# Fitting a nanobody to a Verrucomicrobiota metallopeptidase

A surface that mixes exposed hydrocarbon with charged groups poses a chemical problem: a binder must cover the nonpolar parts without stranding a charge away from water. The helices and loops of this site, on a metallopeptidase family protein from Verrucomicrobiota, presented such a mixture to a 116-residue nanobody.

Target sequence: MRLPKYDWPKLERIAGTVVKACLDDLPDEIRDQAGKVTCLYRHYHPNAPHVDPEAMYMLGEYISYGEDSGSIDESGVIALYLGAIAWYCEDEDFVFEDEVQTTFLHELGHHFGWDEEEVEERGL

Starting nanobody: EVQLVESGGGQVETGGSLRLSCQASGSTFSILLMAWFRQRPGKEREFVATIFAANGETTYGSSVKGRFTISRDNAKSTVYLQMNSLKPEDTAVYYCYALSRSGQSWGQGTQVTVSS

In silico complex, binder last:
């Protein structure tokens, strides 16, 4: 299984601009409640495709650095998998910038204690 | 996308109570948090209260803590702000806010006037 290739510097520049605009547009108190997050721009999840072929479809990931996940002031890392996002957008005819924002905000939701399994079970 | 409509504003005497409502529509399951902000005459918009969608945790601005309560009715996609022990300095336009996976949204605002 081979991973699609893209113009990585271009995708990283676009994604960085989208994430910065998203964070800059938040009200100060909302940004403070989001805590300090670092955003990493990767091509694909490191397990893709050899360790886990399904990892090539992972659009993003939230990585917590603490056991106190109930603290919204904790630091965290959001990884965006730009190759997966680009491929998803091509397959679904979506706009890359919009999906970067959607994926980023989805992962930020995990910082707020969002349970992916519970939300999906409730619908949409 | 999420759209927000506030209601429940009006005029009330010092010491009185009001309940504001904010109804969300659109992609409401994508909402990460909802909040109330207010803008007092001649002042910048300021934070009032937040409720997180996932766990229902709430936070409050220092000037309203203990007097205001934010709550949510998920079945109606509605967030409320119960305002008790109102003071003239609470006079403001109150704005509903939502952060969702599609971005942020603001309501049009509802006027609250607290008379002496």
């Amino acid at each position: 299984m081979r991973l699609p290739k893209y113009d990585w510097p271009k995708l990283e520049r676009i994604a960085g601009t989208v994430v910065k605009a998203c964070l800059d547009d938040l009200p100060d108190e909302i940004r403070d409640q989001a805590g300090k997050v670092t955003c990493l721009y990767r091509h694909y999840h490191p397990n893709a495709p050899h360790v886990d072929p399904e990892a090539m479809y992972m659009l993003g990931e939230y990585i917590s650095y603490g056991e106190d996940s109930g603290s919204i002031d904790e630091s965290g890392v959001i990884a965006l998998y730009l190759g997966a996002i680009a491929w998803y957008c091509e397959d679904e005819d979506f706009v890359f910038e919009d999906e970067v924002q959607t994926t980023f905000l989805h992962e930020l939701g995990h910082h707020f204690g969002w349970d992916e399994e519970e939300v999906e079970e409730r619908g949409l | 996308e999420v759209q927000l409509v506030e209601s429940g504003g009006g005029q009330v005497e010092t010491g009185g109570s009001l309940r504001l409502s904010c109804q969300a529509s659109g992609s409401t399951f994508s909402i990460l948090l909802m909040a109330w902000f207010r803008q007092r005459p001649g002042k910048e918009r300021e934070f009032v209260a937040t409720i997180f969608a996932a766990n229902g945790e709430t936070t409050y601005g220092s000037s309203v803590k203990g007097r205001f309560t934010i709550s949510r009715d998920n079945a109606k996609s509605t967030v409320y702000l119960q305002m008790n022990s109102l003071k003239p300095e609470d006079t403001a336009v109150y704005y509903c806010y939502a952060l969702s996976r599609s971005g942020q949204s603001w309501g049009q605002g509802t006027q609250v006037t607290v008379s002496s």

Every structure and effect reported here came from a computer model's view of the interface, and none was measured. Numbering is sequential along each chain and follows no antibody scheme. Each round made replacements in the reference, the best nanobody up to that point.

## Round 1: Y97L

Y97L was predicted to be harmful. The binder's Tyr97, in CDR3, had rested against target Pro27 and Ile30, whereas leucine reached only the proline. A broad ring probably covered this nonpolar patch better.

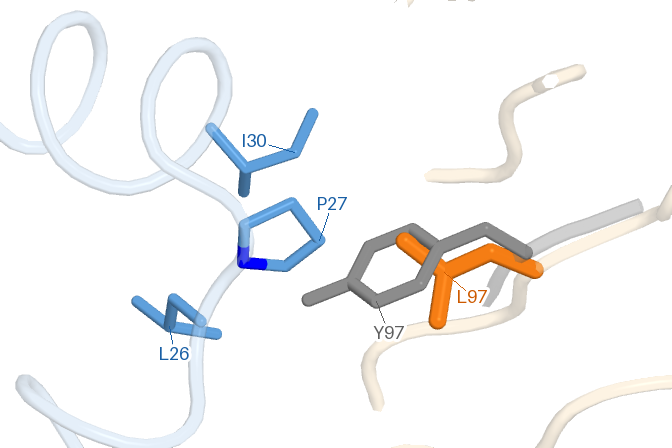
Y97L beside target Leu26, Pro27 and Ile30, with the old side chain gray, the new one orange and the target blue. Throughout, dashed lines are the polar contacts of just the one model drawn; the text counts only contacts that most of the models share.

## Round 2: F52D+R101K

With F52D+R101K, predicted affinity decreased sharply, and the model found no reliable binding position. In CDR2, Phe52 had touched target Gln33, Ile72 and Phe112. In CDR3, Arg101 had hydrogen-bonded to target His106 and leaned on Trp114. Burying aspartate is costly, but the shorter lysine could also have contributed.

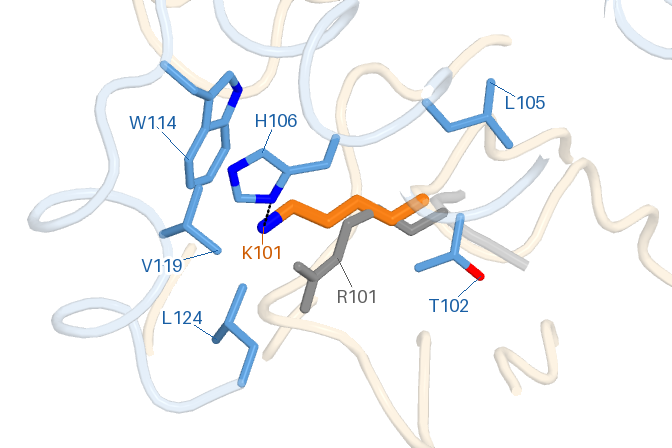
R101K with target residues including His106 and Trp114.

## Round 3: L33P+Y97W

L33P+Y97W was computed to be unfavorable. Tryptophan kept the tyrosine's contacts, but proline in CDR1 exchanged target Ile30 for Trp114 while retaining Phe112. Neighboring contacts rearranged, and the binder's Arg101 lost its hydrogen bond to target His106. Either proline's rigidity or tryptophan's bulk might have been responsible.

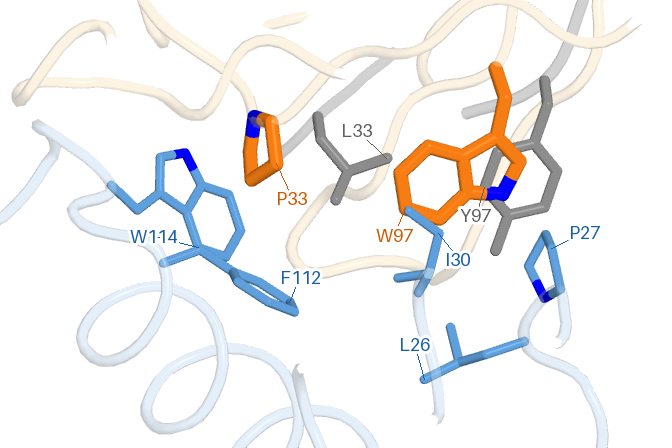
L33P+Y97W with target Pro27, Ile30, Phe112 and Trp114.

## Round 4: A54S

A54S was predicted to be harmless. Like alanine, serine at this CDR2 position touched target Trp114. It also hydrogen-bonded to the backbone of target Phe112 and Gly113 and, through its own backbone, to Arg122. These bonds may merely have replaced bonds to water, and alanine stayed.

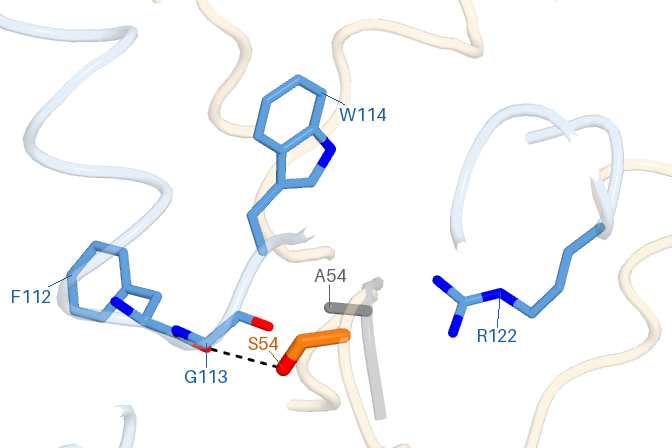
A54S with target Phe112, Gly113, Trp114 and Arg122.

## Round 5: F29Y

Predicted affinity held steady with F29Y. Both rings lay against target Leu124 from CDR1, so the extra hydroxyl apparently added nothing. The reference kept phenylalanine.

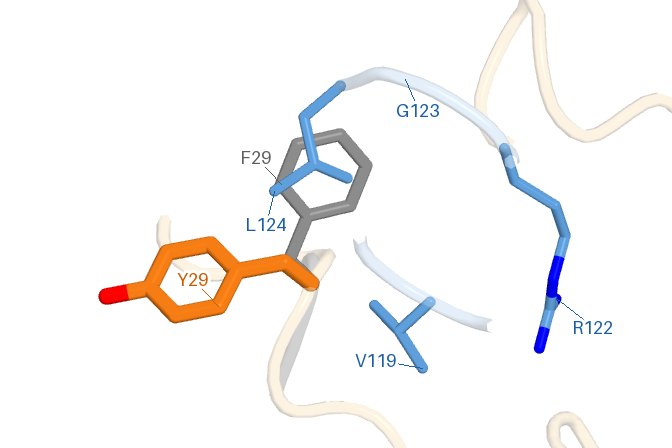
F29Y near target Val119, Arg122, Gly123 and Leu124.

## Round 6: T50R

T50R made the nanobody less likely to bind, by the model. In CDR2, Thr50 had hydrogen-bonded to target Gln33. Arginine instead formed a salt bridge and a hydrogen bond with target Glu29 and touched Ile30. The new contacts did not explain the decline, though confining a long, charged side chain can cost more than it returns.

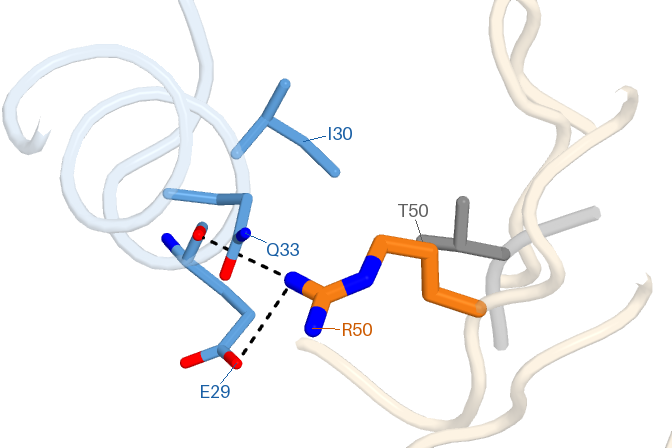
T50R with target Glu29, Ile30 and Gln33.

## Round 7: A35L+N55D

A35L+N55D was predicted to be very harmful, leaving no dependable model of the complex. Ala35 in CDR1 had only grazed target Ile30, as Asn55 in CDR2 had grazed Phe112. Crowding by leucine and a new negative charge facing an acidic target were both plausible causes.

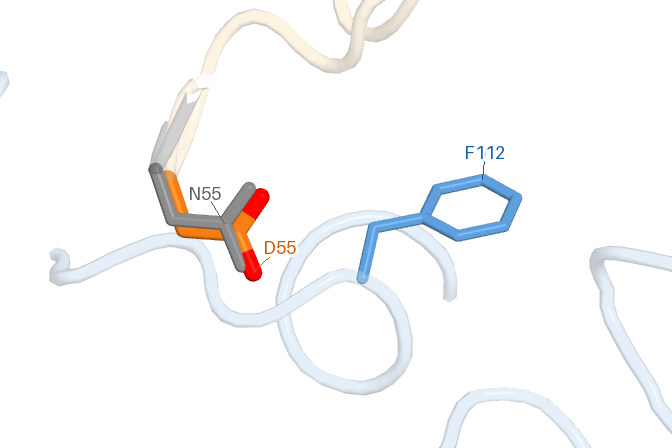
N55D near target Phe112, with the variant laid onto the earlier design's pose.

## Round 8: T50N+Y97F

T50N+Y97F was computed to be neutral and was not adopted. Asparagine preserved the hydrogen bond to target Gln33, and phenylalanine still covered Pro27 and Ile30, although the binder's Phe52 left target Ile72. Together with Y97L, this suggested that the ring at 97 mattered more than its hydroxyl.

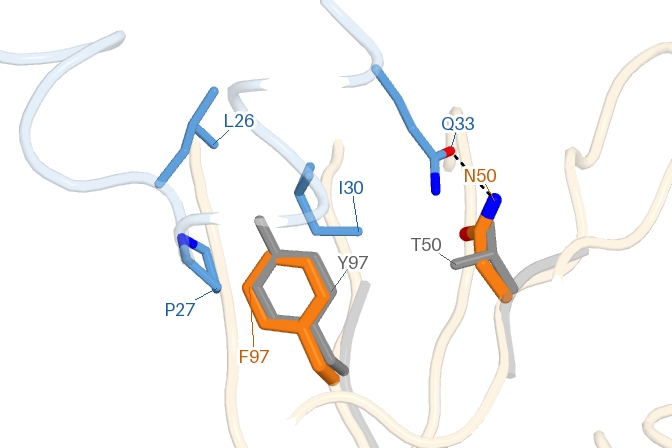
T50N+Y97F with target Leu26, Pro27, Ile30 and Gln33.

## Round 9: F52W

F52W decreased predicted affinity. Tryptophan retained the contacts with target Gln33, Ile72 and Phe112 and added a hydrogen bond to Gln33. However, the binder's Leu33 lost contact with target Phe112, perhaps displaced by the larger ring.

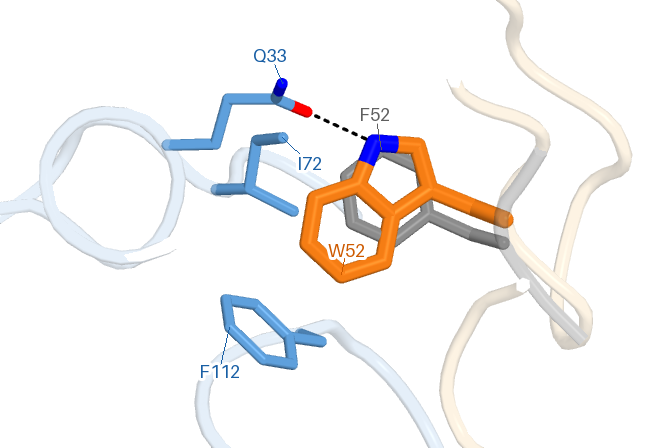
F52W with target Gln33, Ile72 and Phe112.

## Round 10: T59L+Y97L

The T59L+Y97L variant was far less likely to bind, by the model, which could not place it with confidence. Leucine could not reproduce the hydrogen bond from Thr59, in CDR2, to target Gln33, and the ring over Pro27 and Ile30 was gone too. Since Y97L alone had done less damage, T59L probably added to the loss.

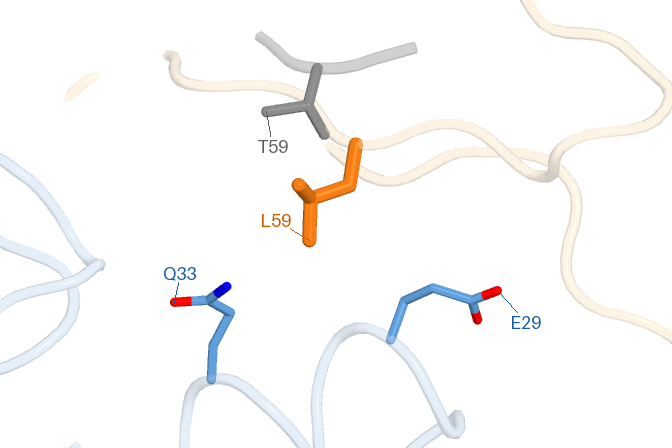
T59L with target Glu29 and Gln33.

## Round 11: L33E+F52D

L33E+F52D was computed to be strongly unfavorable, and no trustworthy pose emerged. The binder's Leu33 had touched target Ile30, and both original residues had met Phe112. Carboxylates would be poorly solvated against such a surface, although their separate costs remained unknown.

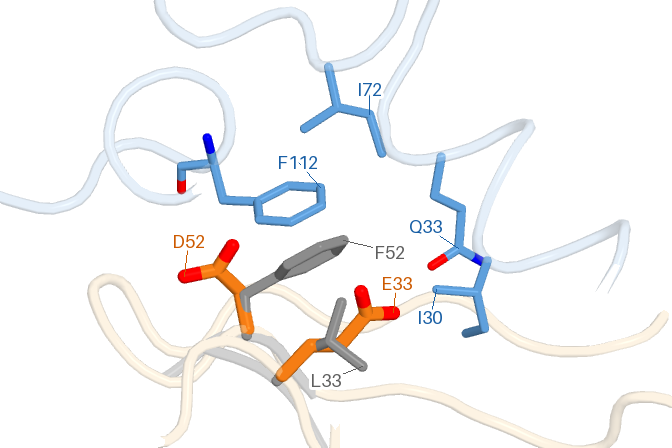
L33E+F52D, laid onto the earlier design's pose, with target Ile30, Gln33, Ile72 and Phe112.

## Round 12: G103E

G103E was predicted to be harmful. Glycine in CDR3 had brushed target Gln101 and Leu105, and glutamate brushed only the latter. So small a difference explained little; the loop may have needed glycine's flexibility or tolerated the charge poorly.

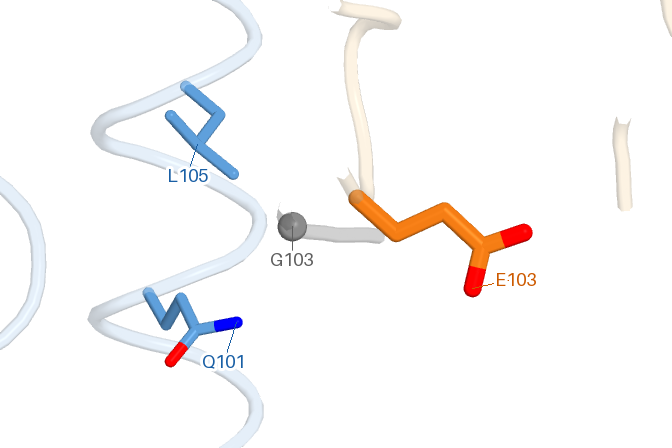
G103E near target Gln101 and Leu105.

## Round 13: S102F

Predicted affinity increased with S102F, and this variant became the reference. The CDR3 serine had used its backbone to hydrogen-bond to target Gln101. Phenylalanine instead settled against target Thr102, possibly gaining by covering nonpolar surface.

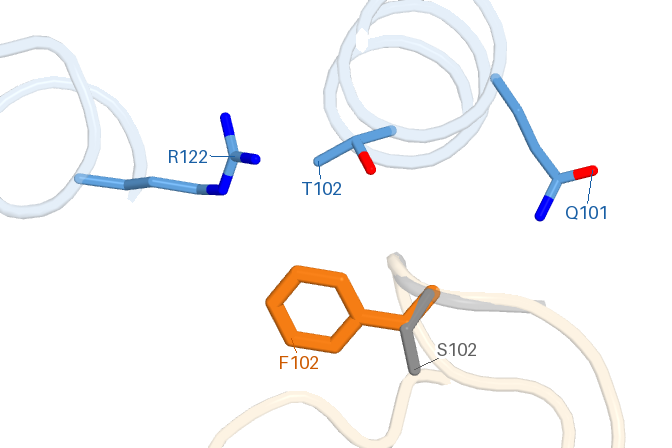
S102F with target Gln101, Thr102 and Arg122.

## Round 14: F52L

F52L was predicted to be harmless but was not retained. Leucine kept the contact with target Phe112 and gave up Gln33, which also lost its contacts with the binder's Thr50 and Thr59. A medium-sized nonpolar group therefore seemed sufficient at 52, and the Gln33 contacts appeared dispensable here.

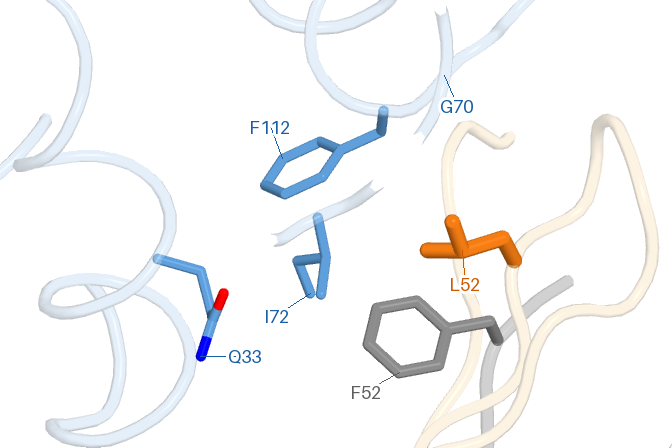
F52L with target Gln33, Gly70, Ile72 and Phe112.

## Round 15: G103E

In the reference carrying Phe102, G103E was again computed to be unfavorable. Glutamate kept only the light contact with target Leu105, while the binder's Thr50, Phe52 and Thr59 parted from target Gln33. F52L had shed those contacts without penalty, so the cause more likely lay in CDR3 itself.

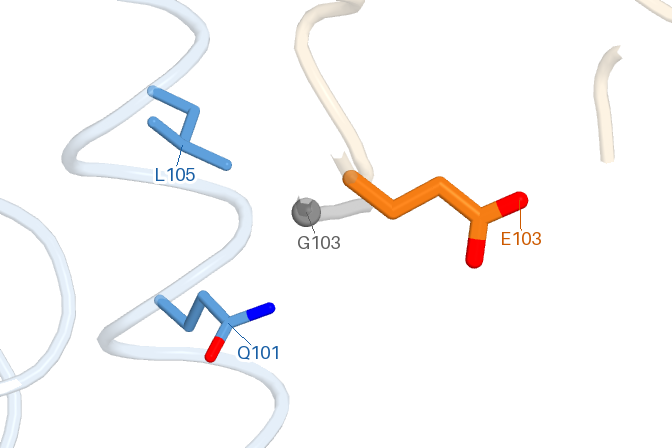
G103E beside target Gln101 and Leu105.

## Round 16: L32F+Q104N

L32F+Q104N was predicted to be helpful, and both replacements entered the reference. In CDR1, Leu32 had touched target Gly109 and Trp114; phenylalanine extended this to Leu105 and Phe112. In CDR3, asparagine kept glutamine's hydrogen bond to the backbone of target Asp25.

Nearby, the binder's Phe29 gained target Val119 and a backbone hydrogen bond to Trp114, and Leu99 reached target Phe112. The binder's Arg101 withdrew from target His106 and Trp114, and Thr50 from Gln33. Fuller nonpolar packing was a plausible explanation, but neither replacement was tested alone.

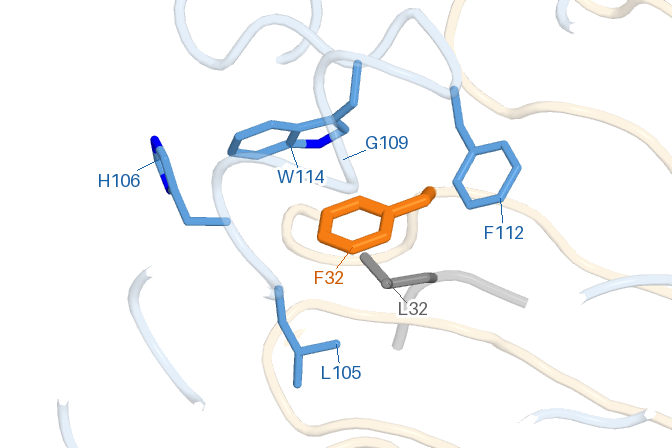
L32F with target Leu105, His106, Gly109, Phe112 and Trp114.

## Round 17: T28I

T28I made the nanobody more likely to bind, by the model, and was carried forward. The CDR1 threonine had made no stable contact, and isoleucine only skimmed target Leu124. The benefit was probably indirect: the binder's Ile31 now met target Leu124, framework Asn74 met target Gly123, and Arg101 formed a salt bridge with target Glu116.

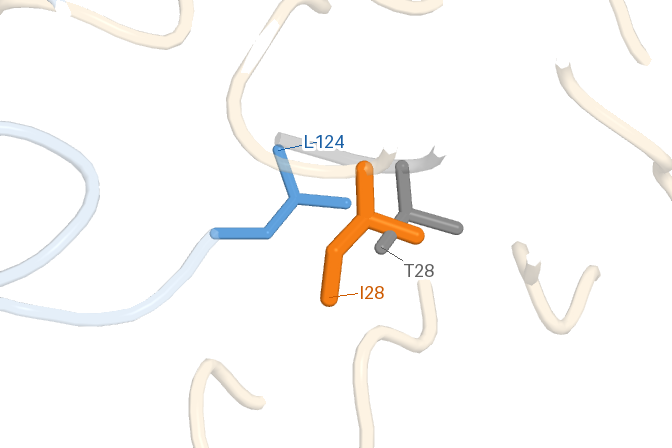
T28I near target Leu124.

## Round 18: F102S

The reversal F102S left predicted affinity essentially unchanged. By now either side chain made only glancing contact with target Leu105, suggesting that phenylalanine's earlier advantage depended on its surroundings. The reference kept Phe102.

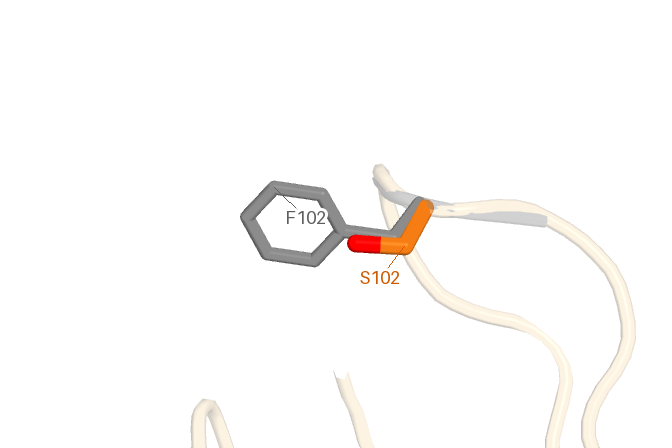
F102S, with no target residue close enough to be drawn.

## Round 19: S30H

S30H decreased predicted affinity. The CDR1 serine had lightly touched target Trp114, and histidine also approached Glu116. The salt bridge between that glutamate and the binder's Arg101 disappeared, perhaps because the larger side chain intruded on it.

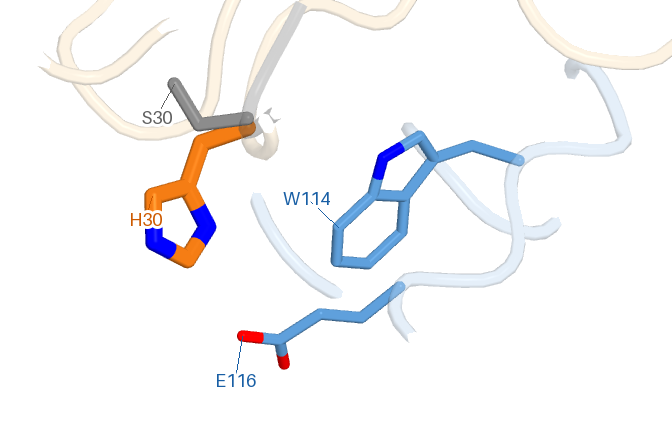
S30H with target Trp114 and Glu116.

## T28I+L32F+S102F+Q104N

The best design overall carried these replacements. It was far more likely to bind than the starting nanobody, by the model, and its interface was predicted with confidence.

Final nanobody: EVQLVESGGGQVETGGSLRLSCQASGSIFSIFLMAWFRQRPGKEREFVATIFAANGETTYGSSVKGRFTISRDNAKSTVYLQMNSLKPEDTAVYYCYALSRFGNSWGQGTQVTVSS

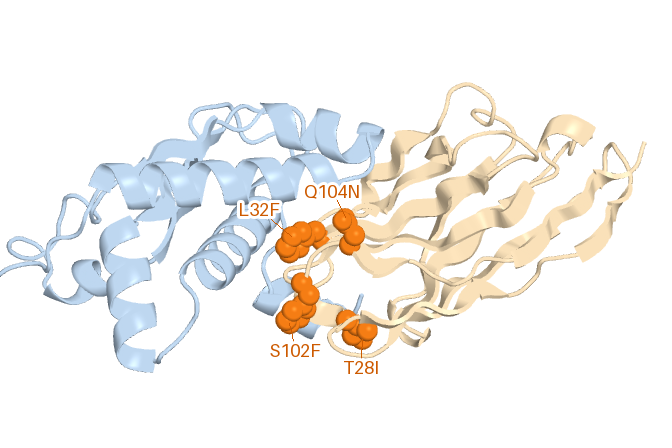
The whole final complex, with the target pale blue, the binder pale orange and the side chains that differ from the start as orange spheres.

## What the target asked of a binder

The predictions favored nonpolar coverage of the target's Phe112 and its neighbors, supplied by the binder's Phe32, Leu33, Leu99 and phenylalanine or leucine at 52. Target Pro27 and Ile30 suited a tyrosine or phenylalanine ring at binder position 97, with framework Phe37 and Trp106 also meeting the proline. Toward the target's C-terminus, the model favored isoleucine at binder position 28, alongside packing by Phe29 and Ile31.

Polar contacts completed the modelled interface: binder Arg101 paired with target Glu116, Asn104 with the Asp25 backbone, and the backbones of Phe29, Ala53 and Ala54 with target Trp114 or Arg122. Binder positions 30 and 103 did better with their small serine and glycine, and position 50 with a short polar residue.

The predictions argued against leucine at 97, tryptophan at 52 and arginine at 50. Every variant that introduced an acidic residue also fared worse, although only G103E did so in isolation. Extra hydrogen bonds or salt bridges did not by themselves ensure higher predicted affinity.